Designing a minibinder against the sulfur carrier protein ThiS

The target is ThiS from Bacteroidota, a small sulfur carrier in thiamine biosynthesis.

Target sequence: MHITFNNKNQQIQEQTSVQTIIDELIGEKQKGIAVAINETVVPKVQWSTCWLQPDDKVLVIKATQGG

The 94-residue starting binder: DPVIVKTYEFQIHDNDLTIRFIGQLDKNGKAYLTLVVYINGRPAVELPAPPDDAENIVNLFKGFDDEDDLDEIAEALLKLYIKYKPEIEAKLAQ

Predicted structure:
Amino acid sequence: MHITFNNKNQQIQEQTSVQTIIDELIGEKQKGIAVAINETVVPKVQWSTCWLQPDDKVLVIKATQGG
Amino acid sequence: DPVIVKTYEFQIHDNDLTIRFIGQLDKNGKAYLTLVVYINGRPAVELPAPPDDAENIVNLFKGFDDEDDLDEIAEALLKLYIKYKPEIEAKLAQ
Repeated sequence: MHITFNNKNQQIQEQTSVQTIIDELIGEKQKGIAVAINETVVPKVQWSTCWLQPDDKVLVIKATQGG
Repeated sequence: DPVIVKTYEFQIHDNDLTIRFIGQLDKNGKAYLTLVVYINGRPAVELPAPPDDAENIVNLFKGFDDEDDLDEIAEALLKLYIKYKPEIEAKLAQ
């Protein structure tokens, strides 16, 4: 199935959780990562129980301390 | 003259867009939050957050003490970005 990942089309397997796609695309350094699906933020504690659907718009950001 | 309390950088993964969130307090305790949008490392858009958003985010910045709070910061900044995304996109589209 296809999703939009940060404005880029991405093909993923069906029955993919948010946690799974973050693990695959980000890897181990997940501190400061936040995710939104269709403009709704998904809290990190819900990533493993939140399932992606076809054409979901997924936005992933990383925050770092500046200055 | 406001003084910088903390600054956080927000990067959209695998994209050339970053946003610097600059949190400040003046001597009366009034909060200011400035969003500076960078494209390819160059500033493209700068906009002030409304007072209520500025107060909420700057108070969160003041409470942040270690890396364990960075996930909470990231979620708050993402919510703010989503709120202002239409305005940011309009300014970028010119």

The site comprises the target's last strand and tail, Leu59 to Gly67, and a neighboring surface from Gln30 to Lys44. The binder pairs its first strand with that last strand and lays its second helix alongside. All structures and binding outcomes here are computed, and none is measured. Substitutions are always in the binder, and each variant is built on and compared with the running best, initially the starting design.

What does Y8L+D68E do, given that Tyr8 rests on target Gln65 and Asp68 grazes target Lys31?

Result: Computed binding holds steady. Leu8 reaches target Ile61 and Ala63 as the strand pairing slides by two residues, and Glu68 still grazes Lys31. This alternative alignment appears no more favorable.

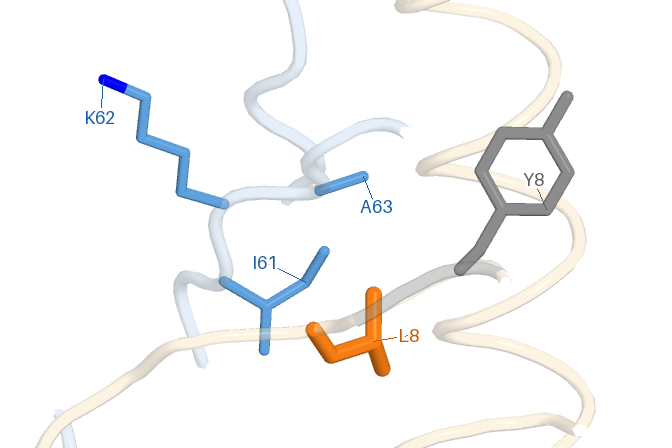
Y8L by target Ile61, Lys62 and Ala63, with the old side chain gray, the new one orange and target residues blue. Here and below, any dashes link polar atoms that lie close in one sampled model; some don't hold up in repeat predictions, and the text doesn't count them.

How does I12L+L78H fare? Ile12 touches target Asn6 and Leu59, while helix residue Leu78 covers target Ala34, Val35, Ala36, Val41, Leu59 and Ile61.

Result: A large predicted loss. Leu12 keeps only Leu59. His78 retains the old neighbors and hydrogen-bonds to the Ala34 backbone, but burying a polar ring in this hydrophobic patch may be costly. Neither substitution is tested alone.

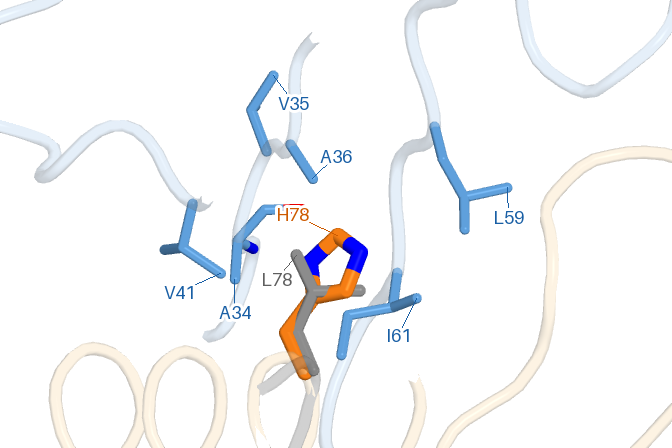
L78H among target Ala34, Val35, Ala36, Val41, Leu59 and Ile61.

What follows from Q11F+H13Y+P43E+K85R? Gln11 pairs with target Lys62. His13 pairs with target Val60 and touches Phe5, Asn6 and Ile26. Pro43 lacks steady target contact, and Lys85 brushes target Glu39.

Result: Predicted affinity increases, making this the running best. Phe11 and Tyr13 keep the backbone pairing, and Tyr13 spreads over target Leu25, Ile26, Ile33 and Val60 to Lys62. Arg85 brushes target Asn7, and Glu43 stays clear. No single substitution can take the credit.

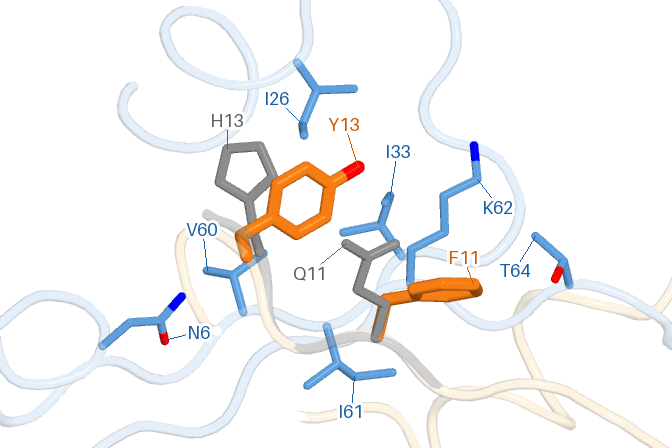
H13Y and Q11F near target Asn6, Ile26, Ile33, Val60 to Lys62, and Thr64.

What about E9D, which shortens a strand residue whose backbone pairs with target Thr64?

Result: Computed binding is essentially unchanged. Asp9 makes the same hydrogen bond, which presumably depends little on side-chain length.

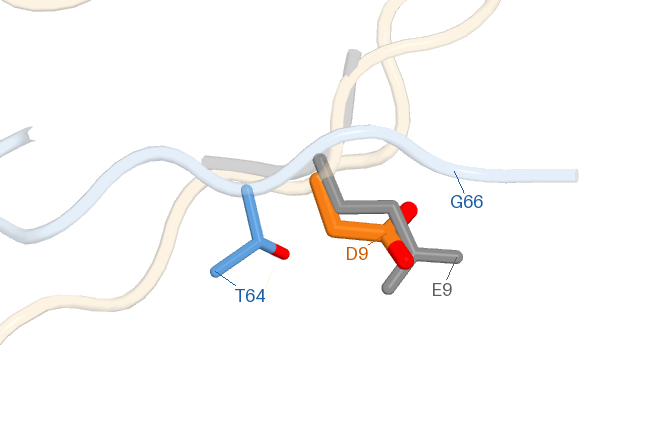
E9D beside target Thr64 and Gly66.

What happens with Y32R+L80M, at two positions without steady target contact?

Result: Predicted affinity stays level. Neither new side chain engages the target, which probably explains the indifference.

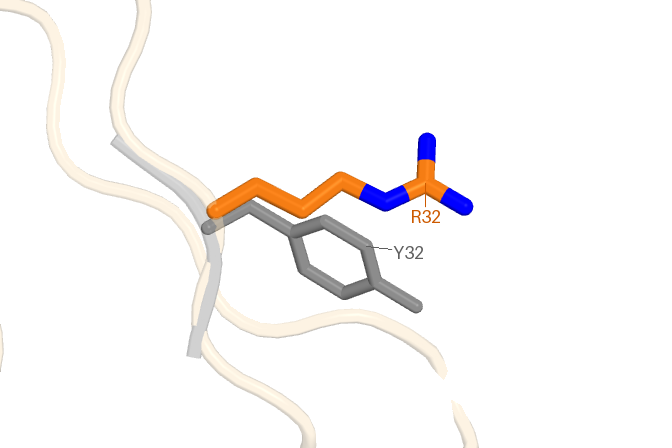
Y32R, with no target residue close enough to draw.

How does K6R+E67R+L70M+L78S compare? Lys6 grazes target Gln65 and Glu67 grazes target Lys31. Leu70 rests on target Lys31 and Thr64, and Leu78 fills the hydrophobic patch.

Result: No clear predicted change. Neither arginine holds a contact, Met70 adds target Gly32 and Ala63, and Ser78 only skims the patch. The strand slides, pairing Glu9 with target Gly66. Other changes may offset the lost packing, or a small polar residue may suit position 78 better than a bulky one.

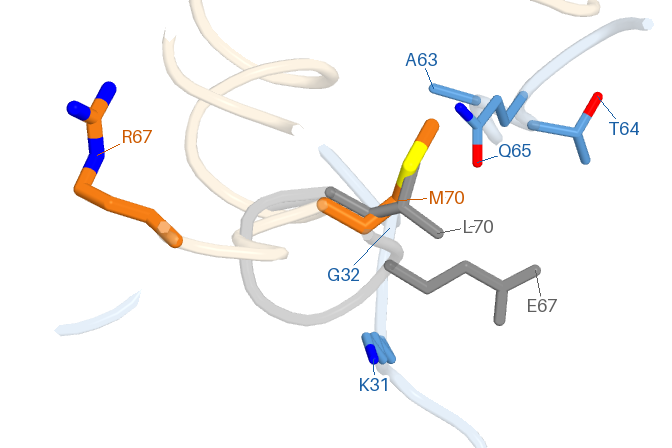
L70M and E67R near target Lys31, Gly32 and Ala63 to Gln65.

What comes of Y8K+I12V+L70Y+Y81W? On the target, Tyr8 touches Gln65, Ile12 touches Asn6, Leu59 and Ile61, Leu70 touches Lys31 and Thr64, and Tyr81 touches Leu59.

Result: Computed binding is about the same. Lys8 only grazes Gln65, Val12 meets Ile61 and Ala63, Tyr70 meets Lys31 and Gln65, and Trp81 loses contact. Glu9 again pairs with target Gly66, so that shift evidently guarantees no advantage.

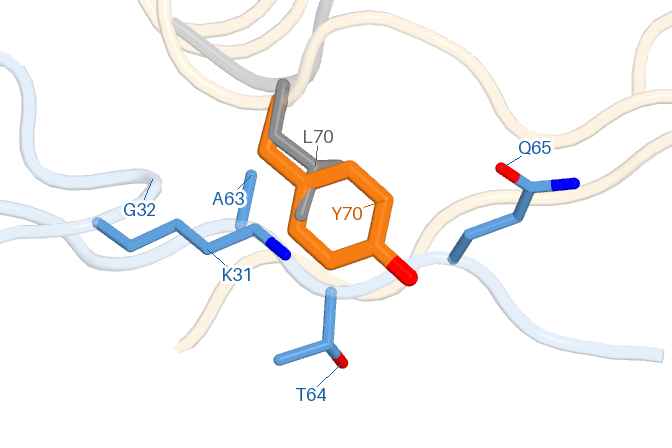
L70Y near target Lys31, Gly32 and Ala63 to Gln65.

What does Y13H do alone? It restores histidine where Tyr13 pairs with target Val60 and packs broadly around target Ile26 and Ile33.

Result: A predicted gain, and a new running best. The strand moves two residues along: His13 pairs with target Lys62 and hydrogen-bonds to Thr64, while Glu9 engages target Gly66 and Gly67. The smaller polar ring seems to suit this alignment. The earlier gain therefore probably came from among Q11F, P43E and K85R, which all stay.

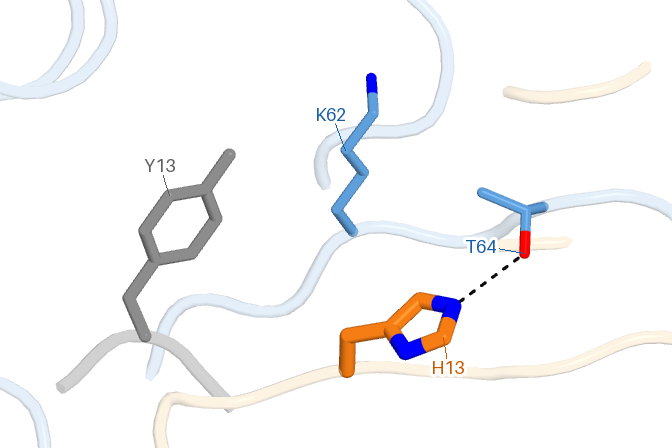
Y13H beside target Lys62 and Thr64.

Where does H13Y+D68G lead, with His13 bonded to target Lys62 and Thr64, and loop residue Asp68 salt-bridged to target Lys31?

Result: Computed binding goes down. Tyr13 returns to its old place by target Val60, and Gly68 cannot form the salt bridge. The preceding variant suggests that tyrosine is responsible, though both substitutions could contribute.

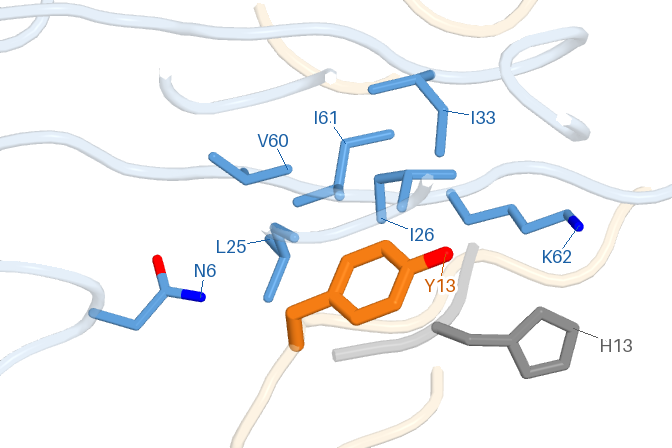
H13Y among target Asn6, Leu25, Ile26, Ile33 and Val60 to Lys62.

What is the effect of F10V+L70M+D71Q+Y81A? Phe10 lies on target Gln65, Leu70 on target Gly32 and Ala63, and Tyr81 on target Leu59. Asp71 hydrogen-bonds to the target's Gly32 backbone and salt-bridges its Lys44.

Result: Predicted affinity decreases sharply. The pose shifts and the strand slips back to its starting alignment, with Val10 on target Ile61 and Ala63. Met70 stays in contact, but Ala81 does not. Neutral Gln71 bonds to the target's Ile33 backbone and touches Lys44 without a salt bridge, one plausible cost among several.

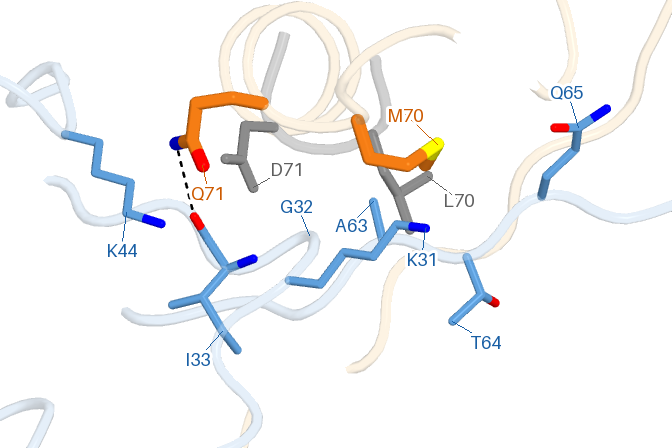
D71Q and L70M near target Lys31 to Ile33, Lys44 and Ala63 to Gln65.

How does the second helix take A74P, where Ala74 sits against target Gly32?

Result: The substitution is predicted to diminish binding. Pro74 adds contact with target Ala63, but Asp71 loses its bonds to target Gly32 and Lys44, and Arg85 loses a salt bridge with target Glu39. Proline lacks the backbone hydrogen that helical bonding needs, so it probably distorts the helix.

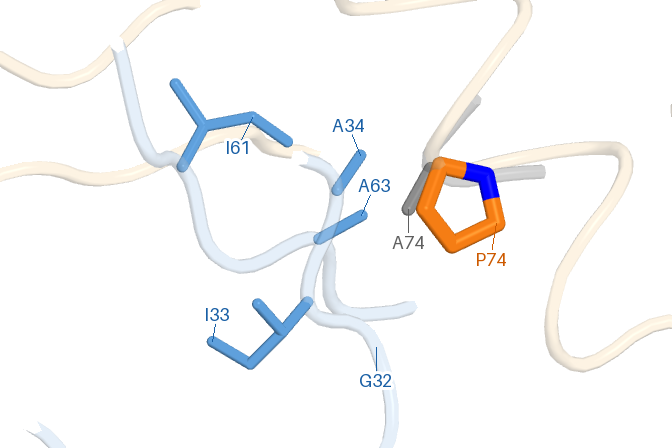
A74P near target Gly32 to Ala34, Ile61 and Ala63.

What does Y81F change, by removing the hydroxyl from a ring resting on target Leu59?

Result: Little, in predicted affinity. Phe81 rests on the same leucine, suggesting that the hydroxyl is dispensable.

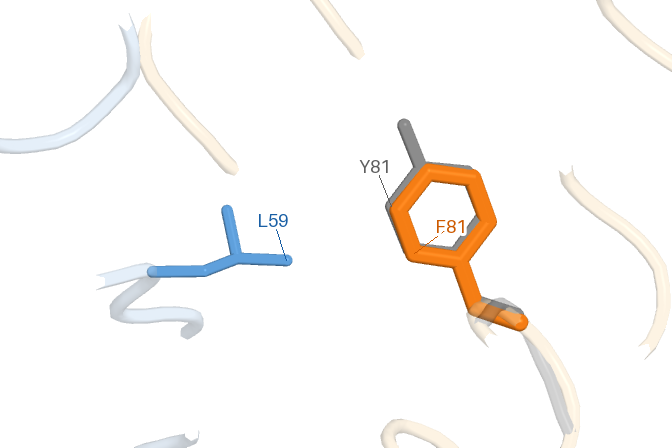
Y81F beside target Leu59.

How does H13Y+K62E turn out? His13 bonds to target Lys62 and Thr64, while the binder's own Lys62 has no steady target contact.

Result: A predicted loss. Binder Glu62 makes no steady contact either, but the pose shifts, Tyr13 pairs with target Val60, and Glu9 releases the target's tail. Tyrosine again seems to favor the starting alignment.

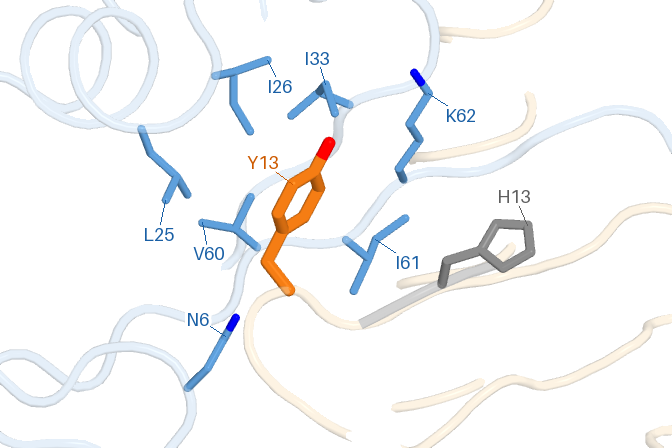
H13Y with target Asn6, Leu25, Ile26, Ile33 and Val60 to Lys62.

What happens under D14L+D68G? Asp14, on the first strand, only skims target Asn6, Leu59 and Val60, and Asp68 forms its salt bridge with target Lys31.

Result: Computed binding goes up, and both substitutions enter the running best. Leu14 packs against target Asn6, Leu59 and Ile61, and binder Asn15 gains a hydrogen bond to the Asn6 backbone. Gly68 leaves the interface, while Leu70 picks up Lys31. Replacing a charge with a hydrophobic side chain beside Leu59 and Ile61 is the likely benefit, although D14L is never isolated.

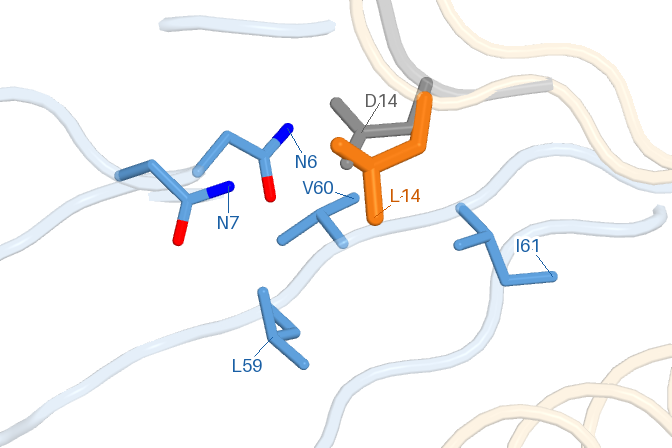
D14L near target Asn6, Asn7 and Leu59 to Ile61.

What does F11A+L70Q+D71K+K79E bring? Phe11 pairs with target Thr64 and covers Gly66, and Leu70 touches target Lys31, Gly32 and Ala63. Asp71 holds target Gly32 and Lys44, and Lys79 brushes target Val41.

Result: Predicted affinity decreases. Ala11 keeps only its backbone pairing, Gln70 keeps only Lys31, and Glu79 still brushes Val41. Lys71 loses contact, perhaps repelled by Lys44, though the lost packing could matter too.

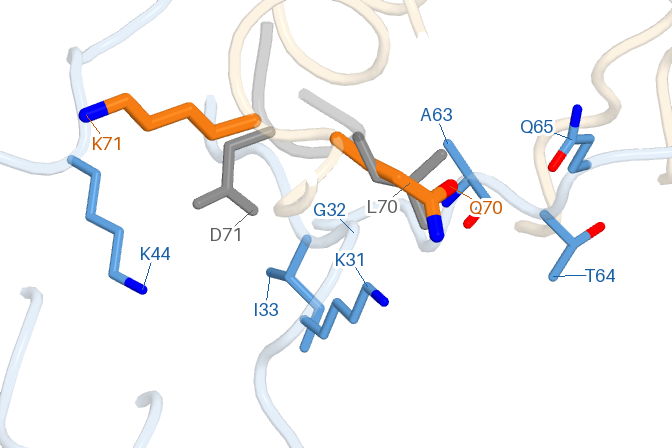
L70Q and D71K near target Lys31 to Ile33, Lys44 and Ala63 to Gln65.

How does E9R+F11M+D65E+R85V perform? Glu9 engages target Gly66 and Gly67, Phe11 engages target Thr64 and Gly66, Asp65 grazes target Gln65, and Arg85 salt-bridges target Glu39.

Result: Computed binding hardly moves. Arg9 and Met11 preserve the backbone pairing, and binder Arg20 takes over bonding to Gly67. Glu65 and Val85 make no steady contact, so the Glu39 salt bridge appears expendable here.

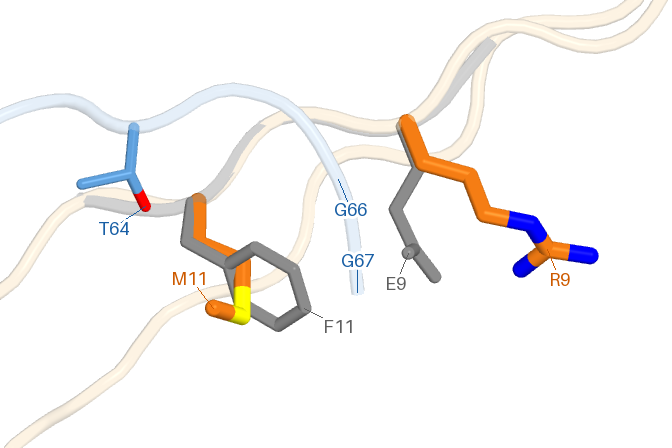
F11M and E9R beside target Thr64, Gly66 and Gly67.

What about I39V+L60I, where neither binder residue steadily touches the target?

Result: Neither a predicted gain nor a loss. Both conservative replacements stay off the interface, and added packing between His13 and target Thr64 brings no evident benefit.

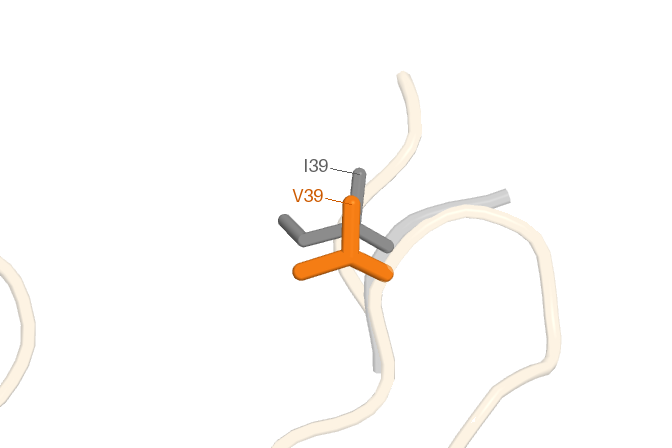
I39V, with no target residue near enough to show.

The best design overall carries Q11F+D14L+P43E+D68G+K85R. It has a confidently modelled interface and a large predicted gain over the start.

Final sequence: DPVIVKTYEFFIHLNDLTIRFIGQLDKNGKAYLTLVVYINGREAVELPAPPDDAENIVNLFKGFDDEGDLDEIAEALLKLYIKYRPEIEAKLAQ

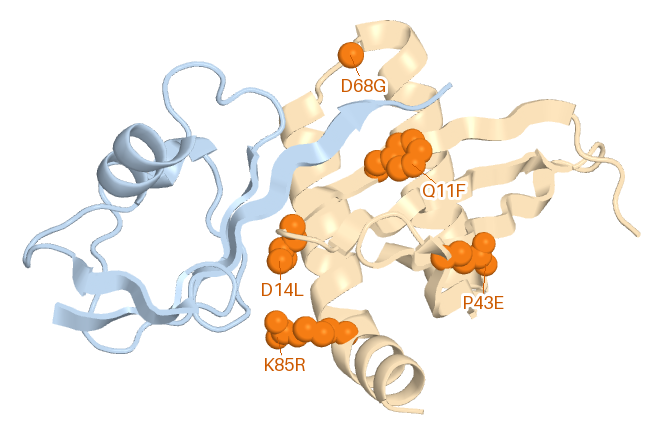
The final complex, with the target pale blue, the binder pale orange and side chains that differ from the start as orange spheres.

The predictions favor a binder strand whose positions 9, 11 and 13 pair with target Gly66, Thr64 and Lys62. Positions 9 and 11 tolerate some side-chain variety, but 13 favors histidine over tyrosine in the later designs. Hydrophobic residues at 12 and 14 cover the target's Leu59, Ile61 and Ala63.

On the helix, the predictions favor keeping a hydrophobic residue at 70, an acid at 71 facing target Lys44, and alanine at 74 against target Gly32. Leucine suits the hydrophobic patch under 78, although serine is tolerated in one combination, and tyrosine or phenylalanine serves at 81. The salt bridges to target Lys31 and Glu39 look optional. Proline at 74 is best avoided, as are histidine at 78 and removal of the acid at 71, though those last two warnings rest on combined substitutions.